# Nanobody mutations at the surface of MmsB

The target was the 3-hydroxyisobutyrate dehydrogenase MmsB from Burkholderiales.

Target sequence: MTYSETGLTSRHVAALAPIEDYLQGHITGKAEFMYKAFAADARIVSFRDGKLHSLTVEEFTSARCPGHPAADEAQRKRLITQFDVVGNAGVAKVVLEYPGVTFTDYMTLLEIDGVWKIVNKTFSAAPR

Starting nanobody, numbered sequentially rather than by an antibody scheme: QVQLVESGGGLVQAGDSLRVSCAGSGFKFIILGMGWFRQAPGKEREFVASISVNGYTNYADSVRGRFTISRDNAESMMYLQMNSLKPEDTAVYYCAASVRYGSFTANEDDYDYWGQGTQVTVSS

Structure prediction before any mutation:
């Protein structure tokens, strides 16, 4: 199937909505954006210190959403570096370049009842 | 080739409204943010407004409540509706686009592509 740039742009915009909500959750520190971004049963997964960590959205927001921006928000950069959509499924790579650390997020997306959601985030953190 | 082309500038009287537009073409990447900057004679270019792909907006304090930014992602268009114009709004207005996302969309360095500018002149 060949996508037109106009058709791909419209579908890509719809599928980007949960990614931008996710980014707004990090920018603002407000959990409501994360609940908009993630499917209810989504998991946030990493392997560190020899252990697999798998968080619910509630656990993730409790740890990462203090209700306000971080003190160094002005120095934080965030990029969507890869993005693809086929039918009702998609993937994104998001890079969070923070002072002292880079997070790399691999997201999977689904369109569920007409609404795009993040259904899994697998990520790595690297000191700088 | 990526291009941003502004249009709709002109000469108006204080208190008038004007709408400037930015047409984008040639993009191979998703445009995550777009913005308007302006430069008055003898001054540094300053931030006016920005809009994200999902419509989150930010405004400079000097234009908040008077200017409205909007975009049409399907047509690769961005607009700035300027109401209650003042002589202090006289400037060349530039559109800019970013394929990156960040909290500092008011920072010129976050924008990857720039238009040539359109002149807005507000007479008293």
């Amino acid at each position: 199937m060949t996508y037109s740039e106009t058709g791909l742009t419209s579908r890509h915009v719809a599928a980007l909505a949960p990614i931008e909500d996710y980014l707004q959750g990090h920018i603002t520190g407000k959990a409501e954006f994360m609940y908009k971004a993630f499917a209810a049963d989504a998991r946030i997964v990493s392997f560190r210190d020899g252990k697999l960590h798998s968080l619910t959205v509630e656990e993730f927001t409790s740890a990462r959403c203090p209700g306000h921006p971080a003190a160094d928000e002005a120095q934080r950069k965030r990029l969507i570096t890869q993005f693809d959509v086929v039918g009702n499924a998609g993937v994104a790579k998001v890079v969070l370049e923070y002072p002292g650390v880079t997070f790399t997020d691999y997201m999977t997306l689904l369109e569920i009842d007409g609404v795009w959601k993040i259904v899994n985030k697998t990520f790595s953190a690297a000191p700088r | 080739q990526v291009q941003l082309v502004e249009s709709g500038g002109g000469l108006v009287q204080a208190g008038d409204s004007l709408r400037v537009s930015c047409a984008g073409s040639g993009f191979k990447f998703i445009i995550l943010g777009m913005g308007w900057f302006r430069q008055a004679p003898g001054k540094e270019r300053e931030f006016v407004a920005s809009i994200s792909v999902n419509g989150y907006t930010n405004y400079a304090d000097s234009v908040r409540g008077r200017f409205t930014i909007s975009r049409d992602n399907a047509e690769s268009m961005m607009y700035l509706q300027m109401n209650s114009l003042k002589p202090e709004d006289t400037a060349v207005y530039y559109c800019a686009a970013s394929v990156r996302y960040g909290s500092f969309t008011a920072n010129e360095d976050d924008y990857d592509y720039w238009g040539q500018g359109t002149q807005v002149t507000v007479s008293s």

All structures and binding changes described here were computed, not measured.

## The three CDR loops

The first design, F27R/S52G/F104L, changed one residue in each CDR. The starting nanobody could not be placed reliably on the target, so the old residues had no assignable contacts. The variant was predicted to be less able to bind. Its position was also uncertain, which left the loss unexplained, and the starting sequence remained the parent.

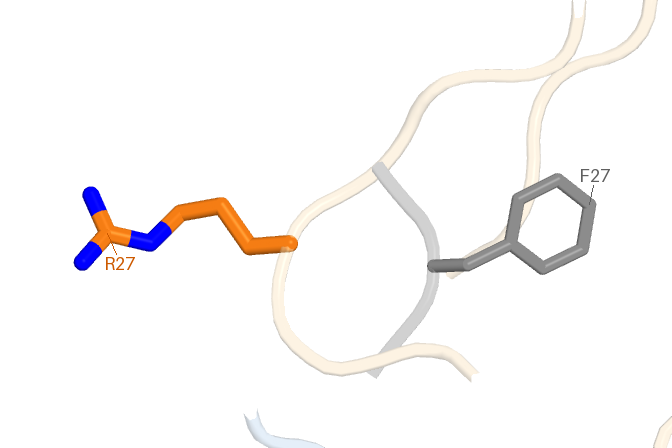
F27R, with the old binder laid onto the new pose and no target residue near enough to draw; close-ups show old side chains in gray, new ones in orange and target residues in blue. In every panel, a dashed line is a polar contact in that particular model; the discussion ignores those that don't recur across predictions.

V53Y/S103L put larger side chains into CDR2 and CDR3, again at positions with no known partners. The computed call was essentially no change. No dependable binding mode emerged, and neither mutation was kept.

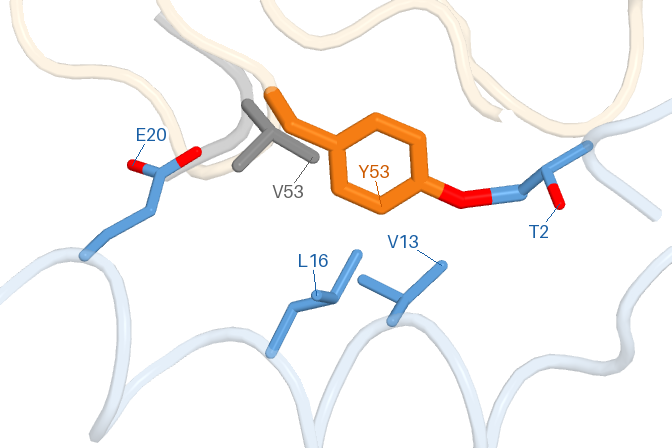
V53Y beside target T2, V13, L16 and E20.

I30V/S52L/R100W trimmed a CDR1 side chain and replaced polar residues in CDR2 and CDR3 with hydrophobic ones. The prediction was a looser binder than the parent. With neither complex well defined, no contact could account for this, and the design was dropped.

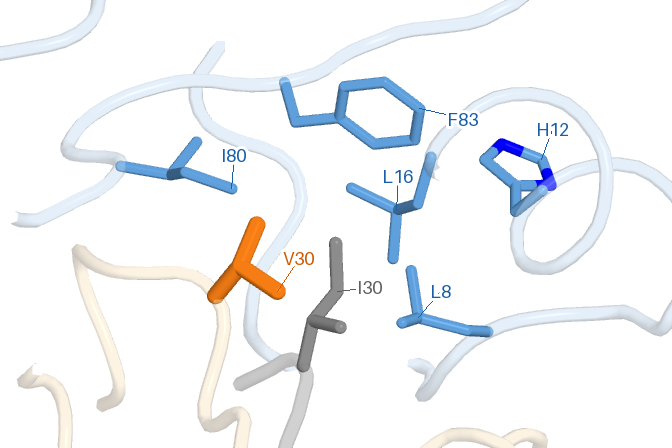
I30V among target L8, H12, L16, I80 and F83.

V99E introduced an acid into CDR3, replacing a valine with no established contacts. This variant was predicted to bind more strongly and became the parent. The nanobody now took up a defined position, although its E99 only grazed target I80. So faint a contact hardly explained the gain; the mutation may have acted through the conformation of the loop.

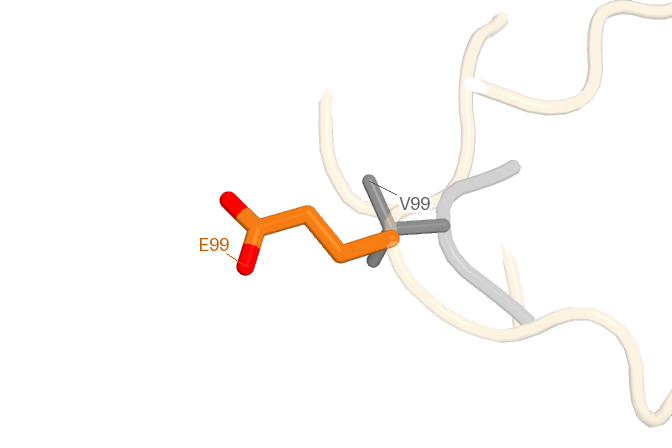
V99E, with no target residue close enough to draw.

## CDR2 and CDR3 at the target's helix and strand

R100N/Y101L altered the next two CDR3 residues. In the parent, R100 lay against target L79. Binder Y101 packed against target E20, L23 and I80, hydrogen-bonded to E20, and paired its backbone with that of R78 in a target strand. The variant was expected to be far less able to bind and was discarded. It no longer had a reliable placement, plausibly because leucine could not span helix and strand as tyrosine had, though R100N may have contributed.

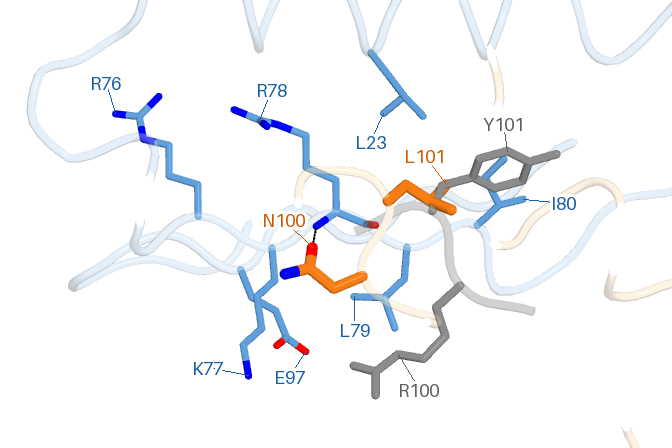
Y101L and R100N near target L23, K77, R78, L79, I80 and E97.

In Y56R/D110K, the outgoing CDR2 tyrosine had rested on target E20, Q24 and F33 and hydrogen-bonded to D21, while the CDR3 aspartate had formed a salt bridge with target K77. The computed call was a large loss, and the parent stood. The binding mode became uncertain. A lysine facing target K77 could have been repelled, but that could not be separated from the effect of replacing the tyrosine.

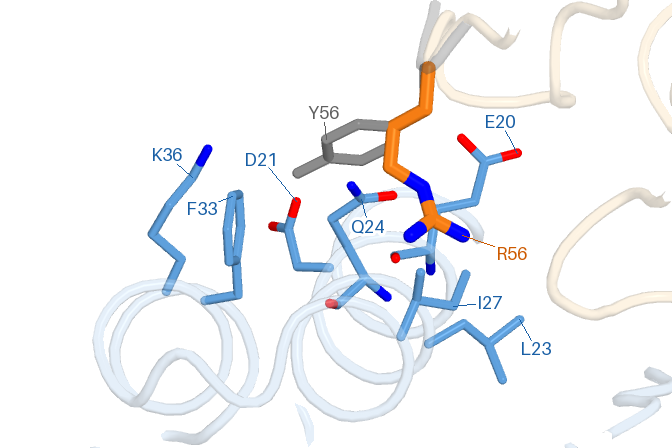
Y56R, laid onto the earlier design's pose, with target E20, D21, Q24 and F33.

Y56R/Y101R exchanged both tyrosines around target E20 for arginine, the first having also bonded to target D21 and the second to the R78 backbone. The prediction was a much looser binder, which was not kept. No trustworthy placement remained. Positive charge near an acidic helix was apparently not enough to replace what the two rings together had supplied.

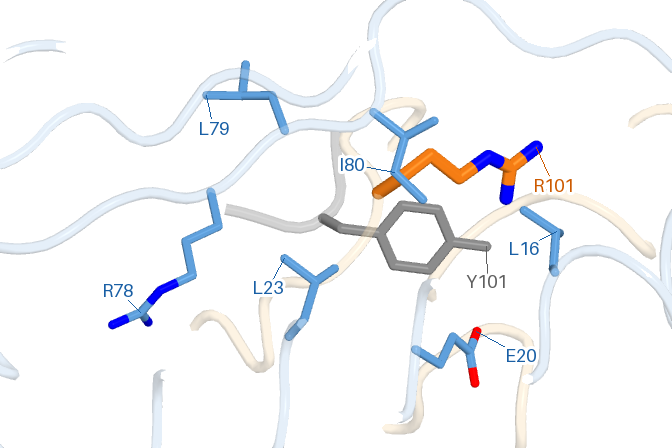
Y101R, laid onto the earlier design's pose, with target E20, L23, R78 and I80.

N54T changed a CDR2 asparagine that hydrogen-bonded to the backbone of target V13, lay against A17 and E20, and bonded to E20 through its own backbone. All told, the modelled variant bound about as well as the parent, which was retained. Threonine lost the bond to target V13, kept the other contacts and added a side-chain hydrogen bond to E20, probably an even trade.

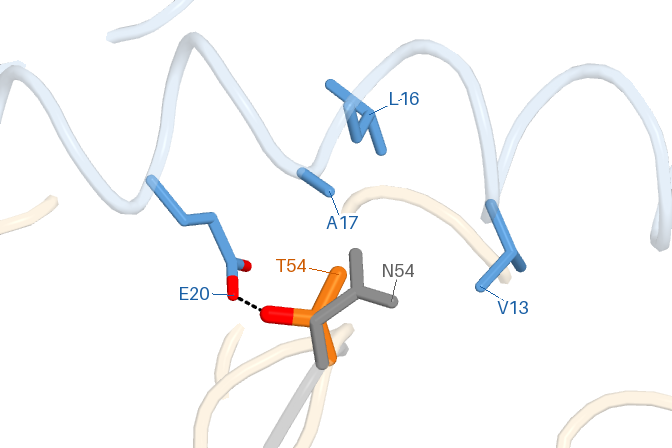
N54T beside target V13, L16, A17 and E20.

S52P/Y101F removed the hydroxyls from a serine and a tyrosine that both hydrogen-bonded to target E20. The variant was predicted to be less able to bind and was set aside. It could not be placed with confidence. Depriving the carboxylate of these donors was a likely cause, although proline might also have distorted CDR2.

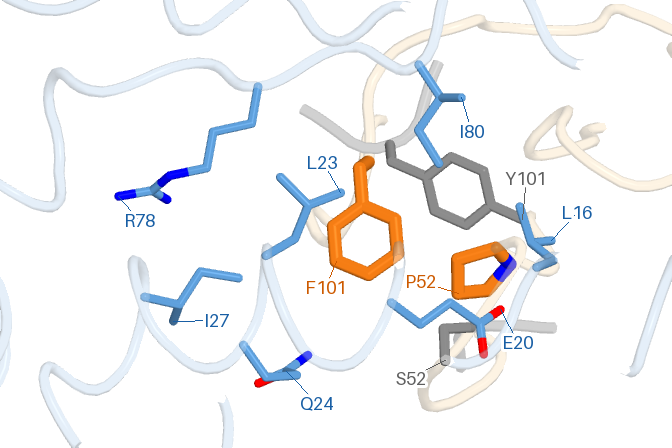
Y101F and S52P with target L16, E20, L23, Q24 and R78.

R100T/G102T placed threonines on either side of binder Y101. The arginine had leaned on target L79, and the glycine had just brushed target R78. The computed call was a large gain, making this the parent. Neither threonine held a steady contact, but the nanobody shifted, and its I30 moved from target V13 to F83. The β-branched residues may have reshaped CDR3 and allowed better seating elsewhere.

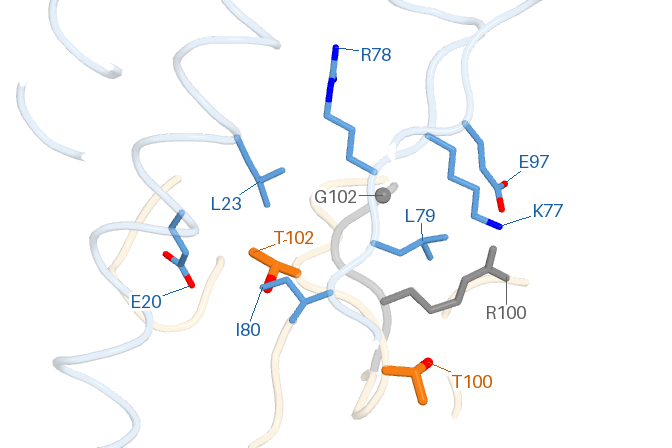
R100T and G102T near target E20, K77, R78, L79 and E97.

## The rim of the interface

F29L/S103G/N107R involved peripheral residues: binder F29 made only glancing contact with target M1, and S103 and N107 had no consistent partners. The prediction was a tighter binder, and all three mutations were carried forward. Binder L29 and G103 made no steady contact, while R107 packed against target K77 despite their like charges. The benefit may have arisen elsewhere, since binder N54 now packed against target V13, F104 met target L23, and T100 formed a backbone hydrogen bond with target I80.

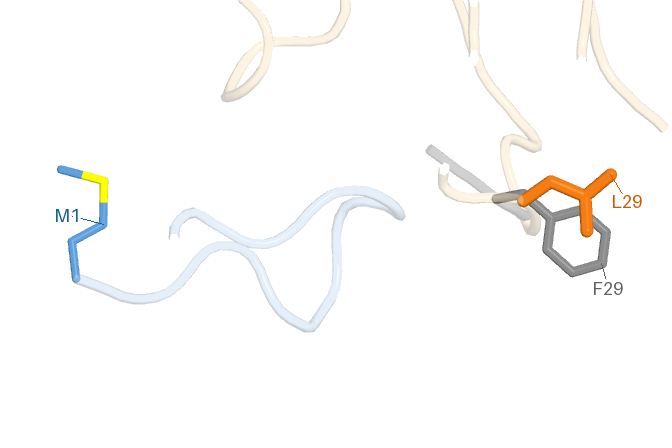
F29L beside target M1.

T105R added a positive charge at a CDR3 position that had no lasting contact with the target. The modelled variant bound more weakly and was not kept. The arginine found no partner either, but the nanobody moved. CDR3 gained contacts with target K77, E20 and Q24, while in CDR2, V53 left target V13 and L16, and N54 lost its bond to the V13 backbone. The cost to CDR2 may have outweighed what CDR3 gained.

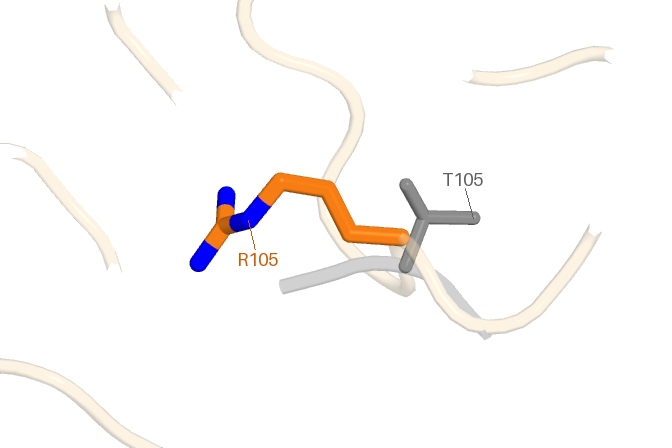
T105R, with the old binder laid onto the new pose and no target residue within drawing range.

## The acidic patch and its hydrophobic neighbors

N54T/Y56R/T100Y combined two previously tried mutations with a new one. In the parent, N54 touched target V13, A17 and E20; Y56 covered target E20, D21, Q24 and F33; and T100 paired with the backbone of target I80. The variant was expected to be better able to bind and became the parent.

In a shifted pose, binder R56 formed salt bridges with target E20 and D21, T54 hydrogen-bonded to target E20, and Y100 lay on target K77 and L79. Binder G26 and framework N73 gained backbone hydrogen bonds to target E5 and L8, respectively, though V53 and Y101 gave up some contacts. Arginine plausibly suited the acidic helix here, with binder Y101 and D110 intact, whereas each earlier Y56R design had lost one of them. The parent had also changed, however, and no single mutation could be credited.

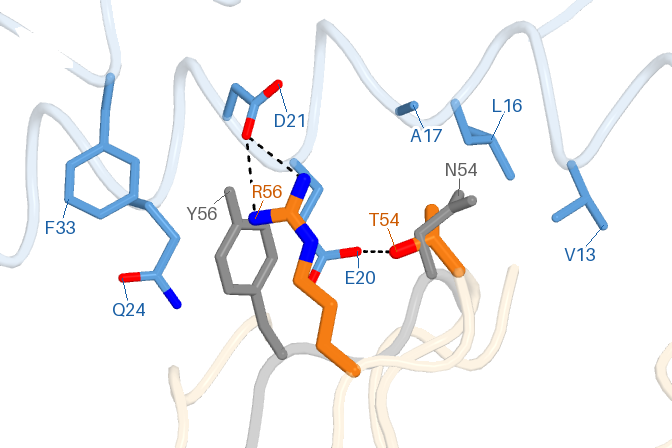
Y56R and N54T with target L16, A17, E20, D21 and Q24.

I30L/R56E/Y101F changed a contact in each loop. Binder I30 sat against target Y3, L8 and F83, R56 paired with target E20 and D21, and the Y101 hydroxyl bonded to target E20 and Q24. The computed call was a large loss, so the parent stayed. Binder L30 still found hydrophobic partners, and F101 kept the ring packing and backbone bond but lacked the hydroxyl's hydrogen bonds. E56 lost the salt bridges and scarcely reached target E20. Charge repulsion and the missing hydroxyl were the likeliest causes, in unknown proportions.

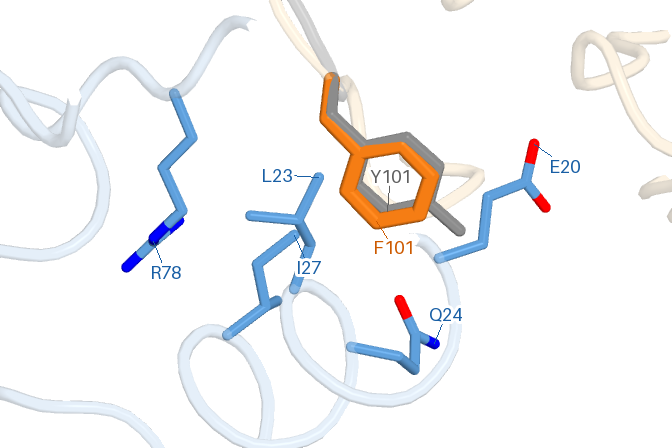
Y101F with target E20, L23, Q24, I27 and R78.

K28T/E99Y replaced two charged residues, the lysine lightly touching target Y3 and the glutamate skimming target R78 and L79. The prediction was a tighter binder, and both mutations were kept. Binder T28 only brushed target T2 and Y3, and Y99 was as marginal as the glutamate had been. Meanwhile, binder T54 lost its packing with target A17, and N73 its backbone bond to target L8. These contacts did not explain the improvement.

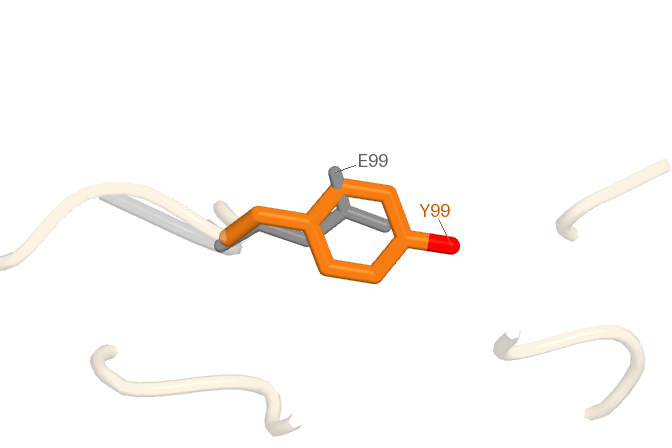
E99Y, with no target residue near enough to show.

## The interface as a whole

That last design was the best overall, with a confidently modelled interface and far better predicted binding than the start. It carried K28T/F29L/N54T/Y56R/V99Y/R100Y/G102T/S103G/N107R.

Final sequence: QVQLVESGGGLVQAGDSLRVSCAGSGFTLIILGMGWFRQAPGKEREFVASISVTGRTNYADSVRGRFTISRDNAESMMYLQMNSLKPEDTAVYYCAASYYYTGFTAREDDYDYWGQGTQVTVSS

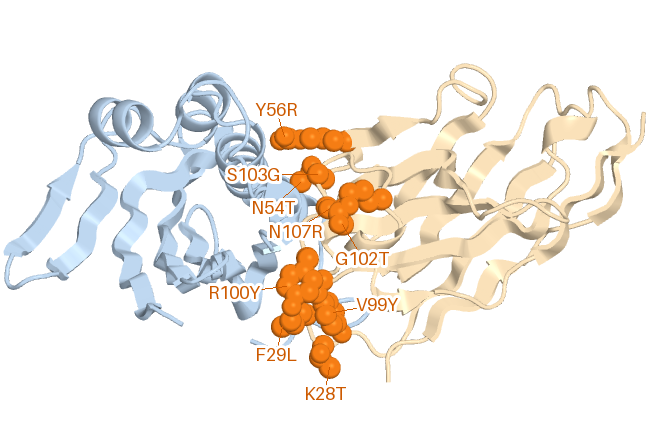
The whole final complex, with the target in pale blue, the binder in pale orange and side chains that differ from the start as orange spheres.

The predictions favored a binder that surrounded target E20 with hydrogen-bond donors and positive charge: small polar side chains at binder positions 52 and 54, arginine at 56 reaching target D21 as well, and tyrosine at 101. That tyrosine also bonded to target Q24, packed against L23 and I27, and paired with the R78 backbone. Every design that replaced binder S52 or Y101 fared worse, although neither was mutated alone.

Around this polar center, the favored design used aliphatic side chains, with binder I30 against target Y3, L8, L16 and F83, L32 against target L79 and I80, and V53 against target L16. Binder Y100 covered target K77 and L79 and hydrogen-bonded to E97. Gains also came in designs that changed binder positions 99 and 102, which made little direct contact, so loop shape probably mattered too.

The predictions disfavored combinations that put an acid at binder position 56, removed the ring or hydroxyl at 101, or placed lysine at 110 opposite target K77. They also disfavored arginine at binder position 105, even though it made no steady contact with the target.